Mutating a nanobody against a NifU family protein

The target is a NifU family protein from an Actinomycetes bacterium, possibly a single domain of it: MSEQATLIEGNLTDLSTALAADGYRLSVADVSAHGLRLDIEALSDACPDCLVPPPVMETIVRAAIPDADRFTTIDITYPEAATTHG

The starting binder is a nanobody, numbered sequentially along its chain: QVQLVESGGGLVQAGGSLRLSCAASGRTESIFAIGWFRQAPGKERDIVAAIIWTFGVDYYADSVKGRFTISRDNAKNTVYLQMNSLKPEDTAVYYCNAIARGYRTGRRYRSWGQGTQVTVSS

The two are predicted to dock like this:
């Protein structure tokens, strides 16, 4: 895990804690010069109605990260966005 | 339990303004976020704007940025949506929605208001 990814995970601690209370795990999937990719994973007791829409989640993430405007792209993968596979 | 009542909708000409209100009652201290959504006939319900208490941020959909302002009055437990420069495309039923935390269980849940019609004539 890169030093940038560790710093970003630290910045997102409050969001991760809030998501964990709803049964979701937030992780940093990738960090590049202008891109940030995050994954939200549903755990066994996840609250199906508790996630805000992705653009709202992006706004929360940008507010939590210093210099977030360096990321022209923040991609947040939601559970249930996976292809049809059992 | 949190209950939401919307008001302020109506008929307005293009270019006009309206202010919607979302009055919250019950265990309002448990509210995490309040948002405004809208649904035009035959369309899906779309997010318009939101206030997220926990993180101190406001969100606006691109289609309303610069024209709509979300705000709250904590003393009245009310969230407002000021809608300026209205367009016919803004015609929809507007719903307010809260995410709140359940008493005793600690689990979050969503609560919706009844909706208020906004009609913008050309």
């Amino acid at each position: 895990m890169s030093e940038q990814a560790t710093l970003i995970e630290g910045n997102l601690t409050d969001l991760s804690t809030a998501l964990a209370a709803d049964g979701y795990r937030l992780s940093v999937a990738d960090v590049s010069a202008h891109g940030l990719r995050l994954d939200i994973e549903a755990l066994s007791d996840a609250c199906p109605d508790c996630l805000v829409p992705p653009p709202v989640m992006e706004t929360i993430v940008r507010a939590a990260i210093p210099d977030a405007d360096r990321f022209t792209t923040i991609d947040i993968t939601y559970p249930e966005a996976a292809t049809t596979h059992g | 339990q949190v209950q939401l009542v919307e008001s302020g909708g109506g008929l307005v000409q293009a270019g006009g303004s309206l202010r919607l209100s979302c009055a919250a009652s019950g265990r309002t201290e448990s509210i995490f976020a309040i948002g405004w959504f809208r649904q035009a006939p035959g369309k899906e319900r779309d997010i318009v704007a939101a206030i997220i208490w926990t993180f101190g941020v406001d969100y606006y959909a691109d289609s309303v940025k610069g024209r709509f302002t979300i705000s709250r009055d904590n003393a009245k437990n009310t969230v407002y949506l000021q809608m300026n420069s209205l367009k016919p495309e803004d015609t929809a039923v507007y719903y307010c929605n809260a995410i709140a935390r359940g008493y005793r269980t600690g689990r979050r849940y969503r609560s919706w208001g009844q909706g208020t019609q906004v009609t913008v004539s050309s």

All structures and binding changes here are computed predictions, not laboratory measurements.

In your opinion, does F55K/R108Y push the binder's predicted affinity up or down?

Prediction: Sharply down. In the starting design, F55 in CDR2 lies against target D14, L15 and I60, while R108 in CDR3 touches target C50 and forms a salt bridge with D22. The mutant cannot be placed reliably. A charge beside L15 and I60 may be costly, but the two mutations are not separated. The starting sequence remains the working design.

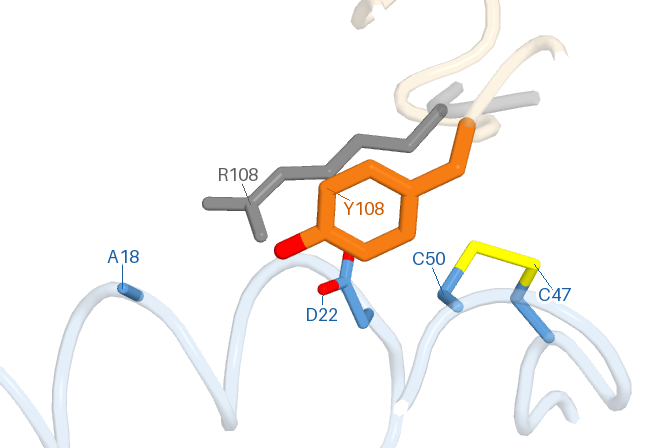
R108Y overlaid on the earlier pose near target A18, D22, C47 and C50, with the old side chain gray, the new one orange and target residues blue. Only one of the repeated predictions is pictured each time, with dashes for its possible hydrogen bonds; the text counts only contacts that most of the models share.

Is I52F/R108I/R110H likely to harm predicted binding?

Prediction: Yes, likely harmful. Binder I52 in CDR2 meets the target's hydrophobic V56 and I60, and R110 in CDR3 hydrogen-bonds to the backbone of target D49 and L51. Replacing both along with R108 leaves the pose uncertain, and no single mutation can be blamed.

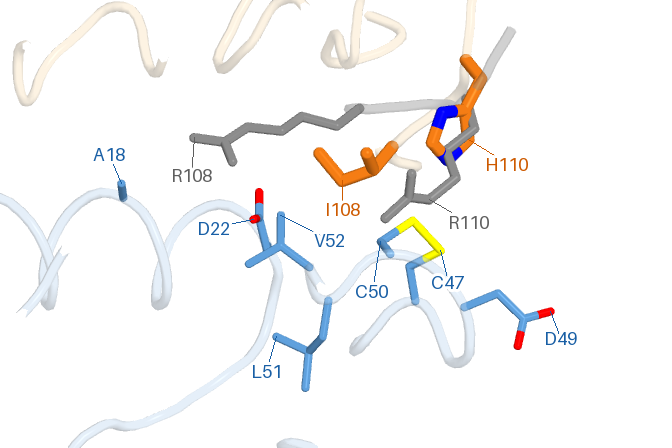
R108I and R110H near target D22, D49, C50 and L51.

If F55L/R110Y goes into the binder, is the modelled complex more or less stable?

Prediction: Less stable. Leucine keeps binder position 55 hydrophobic but offers less surface, and tyrosine lacks the charged, hydrogen-bonding tip of R110. Either could matter, and there is no dependable pose to inspect.

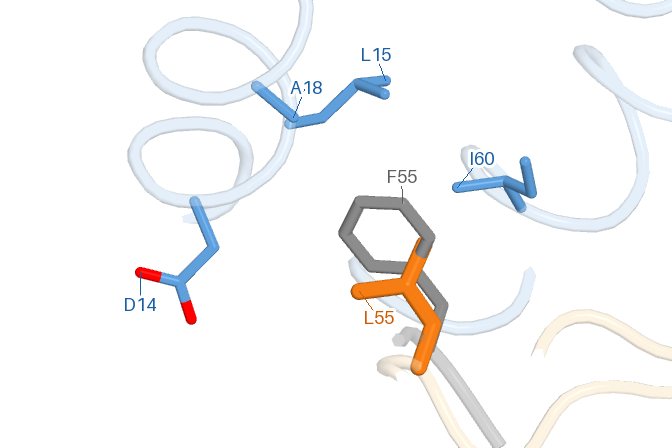
F55L beside target D14, L15, A18 and I60.

Is the I99R mutant expected to outperform the working design at binding?

Prediction: No, they perform alike. I99 in CDR3 only grazes target C50 and V52. Arginine rests against V52 and hydrogen-bonds to the target backbone at D49, C50 and L51, while binder I52 loses contact with target I60. The gains and costs may cancel, and the mutation is not kept.

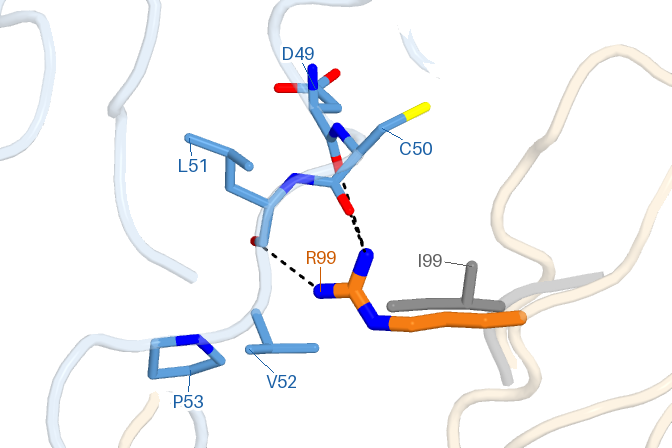
I99R beside the target stretch from D49 to P53.

Would you say D58N/Y59V moves the predicted affinity up or down?

Prediction: Down. In CDR2, D58 hardly reaches target T59, whereas Y59 sits against target P55 and V56. The mutant's placement is uncertain. Losing the broad aromatic ring is a plausible cause, although D58N may contribute.

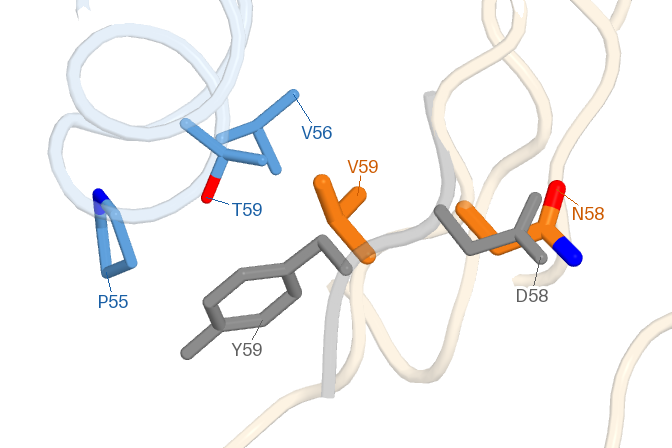
D58N and Y59V near target P55, V56 and T59.

Is Y59R alone expected to be harmful to binding?

Prediction: Yes, likely very harmful. Arginine replaces the ring that covers target P55 and V56, and no trustworthy pose emerges. This suggests that the nonpolar helical surface suits an aromatic ring much better than a flexible, charged chain.

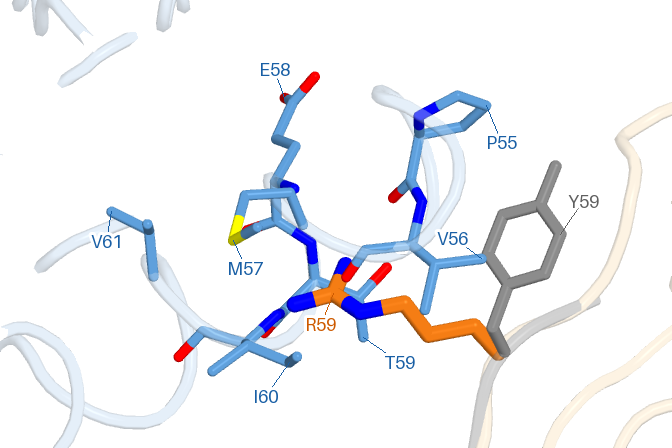
Y59R overlaid on the earlier pose, with target residues P55 to V61.

With I52Y in the binder, would the modelled complex be more or less stable?

Prediction: Less stable. The original isoleucine fits against target V56 and I60, and the mutant has no well-defined position. An aromatic ring may be too bulky here, which would also fit the earlier mutant containing I52F.

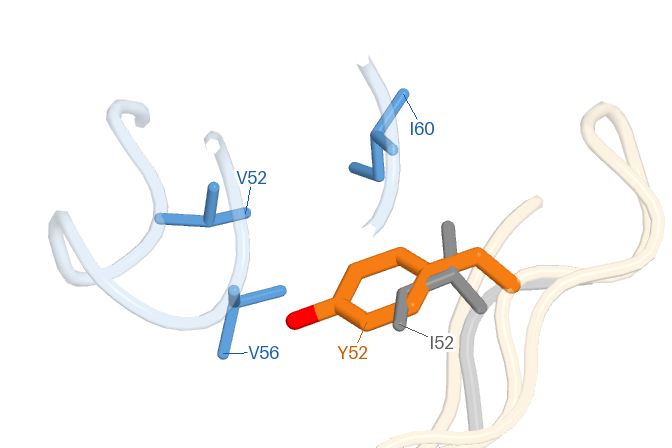
I52Y near target V52, V56 and I60.

Does F55T/Y59P/R107F outperform the working design in predicted binding?

Prediction: No, it underperforms. Binder R107 has no steady contact at this stage, but F55 and Y59 both lay rings against target helices. Removing them probably costs hydrophobic contact, and proline may distort the backbone, though the pose is too uncertain to confirm either.

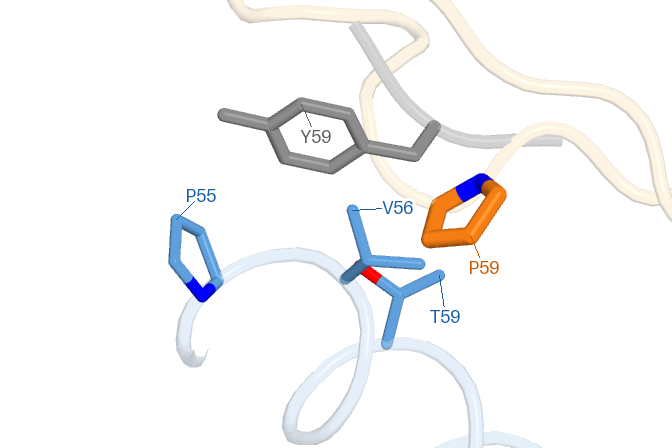
Y59P overlaid on the earlier pose near target P55, V56 and T59.

Which way do you think W53I/R104E pushes the predicted affinity?

Prediction: Neither direction, it seems. Neither binder position holds a steady contact before or after mutation. Binder R107 gains a salt bridge with target D45 without evident benefit, and the working design stays unchanged.

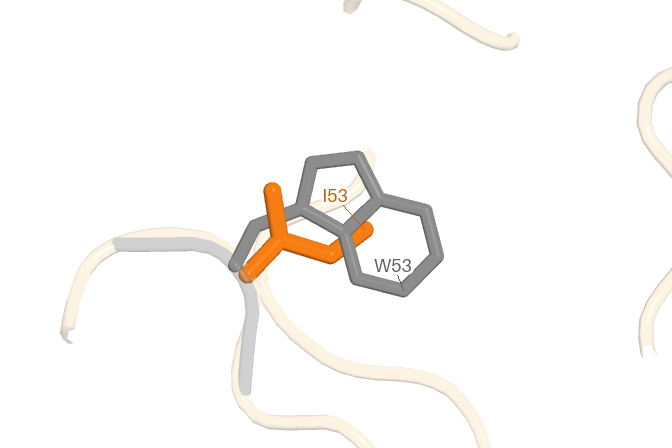
W53I, with no target residue close enough to draw.

Is R108S likely to hurt predicted binding?

Prediction: No, likely very beneficial. Serine gives up the salt bridge with target D22 but hydrogen-bonds to that residue, through the backbone as well, and still touches target C50. Binder R107 gains a hydrogen bond to the backbone of target D45, while binder I52 loses touch with target I60. A small polar side chain may let CDR3 settle against D22 better than a long one, even one of complementary charge. This mutant becomes the working design.

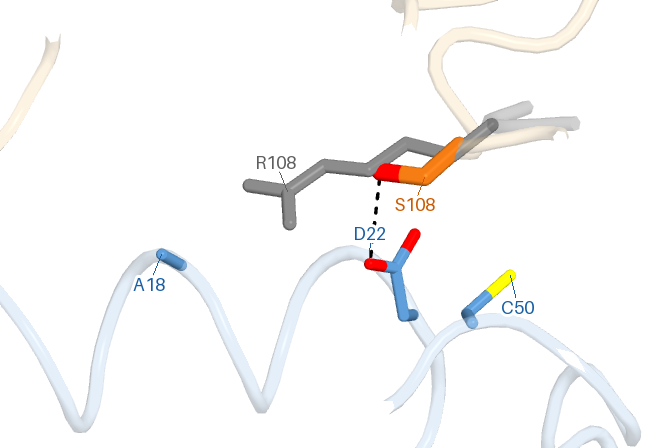
R108S beside target A18, D22 and C50.

If D58T/S108R/R110K goes in, does the modelled complex become more or less stable?

Prediction: Much less stable. The pose shifts, and the restored R108 finds no steady contact to replace the serine's hydrogen bonds. Binder K110 forms a salt bridge with target D49 but lacks arginine's bonds to the backbone, while position 58 still only brushes target T59. CDR2 gains contacts with target T59, I60 and A63, but binder I47 leaves target P53 and binder R101 loses its salt bridge with target D22. The lost hydrogen bonds are a likely cause, though no mutation is isolated.

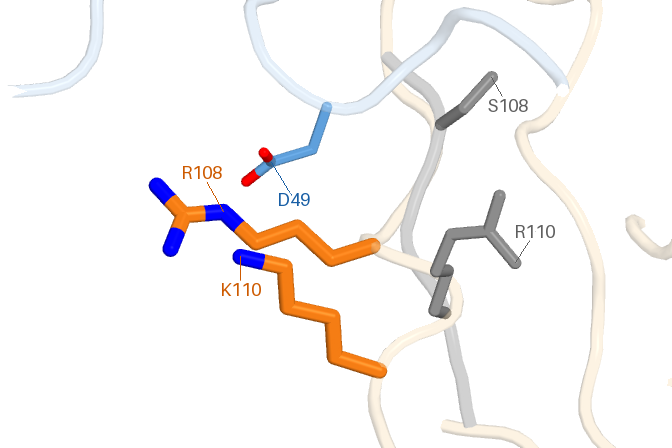
R110K and S108R with target D49, the old binder overlaid on the new pose.

Is Y59R/R107Y predicted to bind better than the working design?

Prediction: No, it underperforms by a wide margin. The mutant removes both the ring against target P55 and V56 and the arginine bonded to target D45, and it cannot be positioned with confidence. Y59R was very damaging alone and may suffice to explain this, leaving the effect of R107Y unknown.

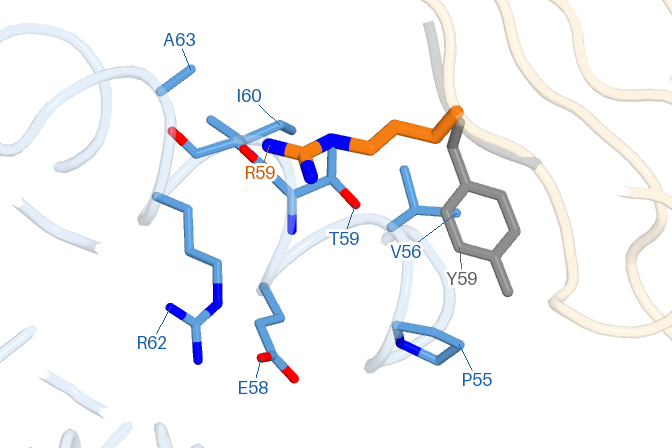
Y59R overlaid on the earlier pose near target P55, V56, T59 and I60.

What is your view: does F32H/A33F raise or lower the predicted affinity?

Prediction: It raises it. Neither CDR1 residue previously holds a steady contact. H32 still has none, but F33 reaches target V52, and binder I52 regains target I60. Added hydrophobic contact from F33 is the natural inference, although an indirect effect of H32 is possible. Both mutations join the working design.

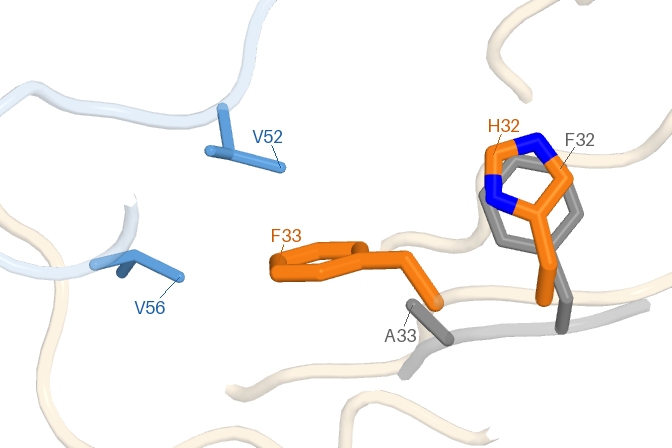
A33F and F32H with target V52 and V56.

Should we expect I52L/I99K/R104K to harm binding?

Prediction: Yes, likely very harmful. Binder L52 still meets target V56 and I60, K104 has no steady contact, and K99 gains a salt bridge with target D22 and a hydrogen bond to the C50 backbone. Elsewhere, binder V57 and R110 gain contact with target A63 and D49, respectively. However, binder F37 parts from target P53, binder S108 parts from target C50, and binder R107 loses its bond to the target D45 backbone. K99 may unsettle its neighbours, but these mixed changes do not clearly explain so large a drop.

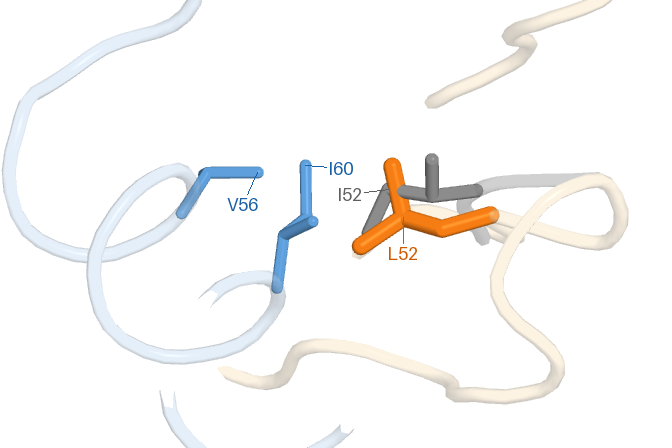
I52L beside target V56 and I60.

Would G106Y/R107K/Y109I make the modelled complex more or less stable?

Prediction: More stable. Binder positions 106 and 109 lose their faint contacts, with target A21 and D22 and with target C50, respectively. By now R107 has a salt bridge with target D45 and hydrogen bonds to the A21 and D45 backbone. Lysine drops those hydrogen bonds, keeps the salt bridge and lies along target A21, D22, D45 and C47. It may fit more snugly, but the contacts do not establish which mutation helps. All three are carried forward.

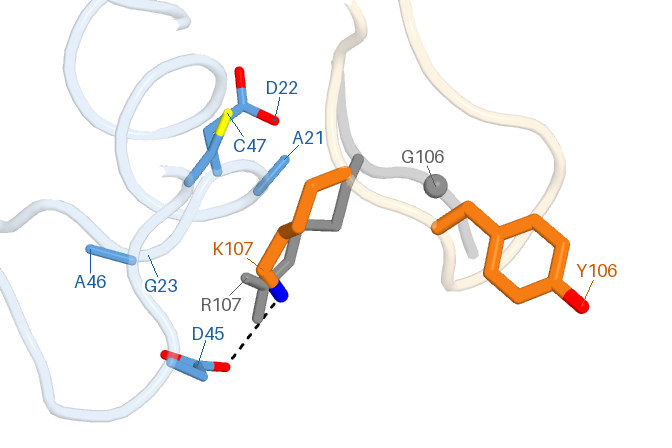
R107K and G106Y near target A21, D22, D45 and C47.

Does the R110L mutant surpass the working design in predicted binding?

Prediction: No, it falls far short. Leucine touches target D49 and C50 but cannot reproduce arginine's salt bridge with D49 or its hydrogen bonds to the D49 and L51 backbone. Binder K107 also trades contact with target D22 for a bond to the target D45 backbone. Nonpolar contact appears to be a poor substitute at this loop, and R110 stays.

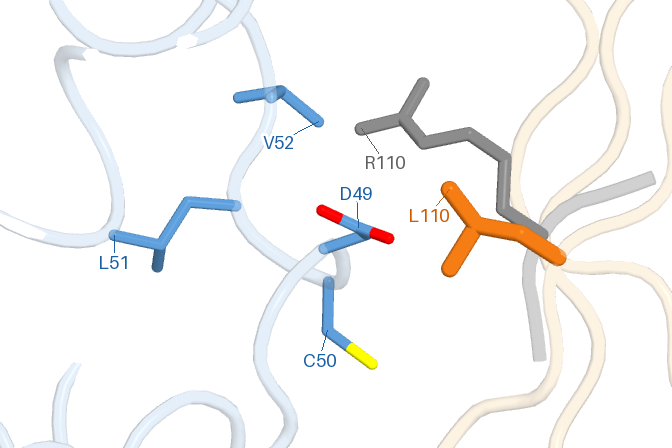
R110L beside target D49, C50, L51 and V52.

The best design overall carries F32H/A33F/G106Y/R107K/R108S/Y109I, has a confidently modelled interface and is predicted to bind far better than the start: QVQLVESGGGLVQAGGSLRLSCAASGRTESIHFIGWFRQAPGKERDIVAAIIWTFGVDYYADSVKGRFTISRDNAKNTVYLQMNSLKPEDTAVYYCNAIARGYRTYKSIRSWGQGTQVTVSS

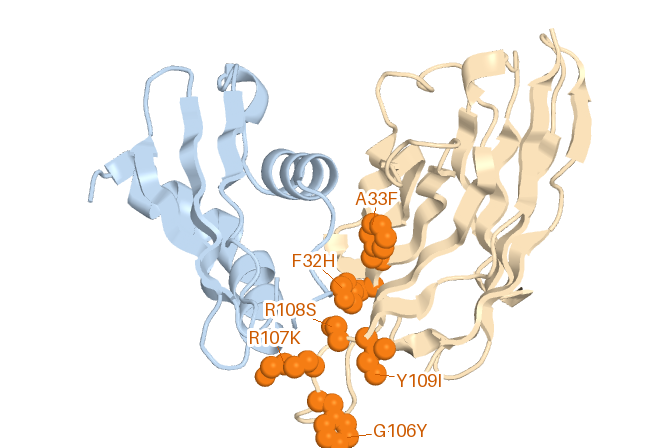
The final complex, with the target pale blue, the binder pale orange and side chains that differ from the start as orange spheres.

Against this target, the predictions favor a hydrophobic binder surface next to a polar CDR3. On the hydrophobic side, binder F33 meets target V52, framework residues F37 and I47 meet target P53, and I47 also reaches target V56. In CDR2, aliphatic I52 and V57 together cover target V56, T59 and I60. Aromatic F55 lies against target D14, L15 and I60, and aromatic Y59 against target P55 and V56.

In CDR3, the predictions favor a positive side chain at 107 beside target D45, a small hydrogen-bonding serine at 108 for target D22, and arginine at 110 to engage both the charge of target D49 and the nearby backbone. Single mutations argue against tyrosine at binder position 52, arginine at 59 or 108, and leucine at 110. The case for F33, F55 and K107 is less direct, because it rests on combined mutations. Extra polar contacts from position 99 bring no predicted gain, so a new bond is best judged together with what happens to the rest of the interface.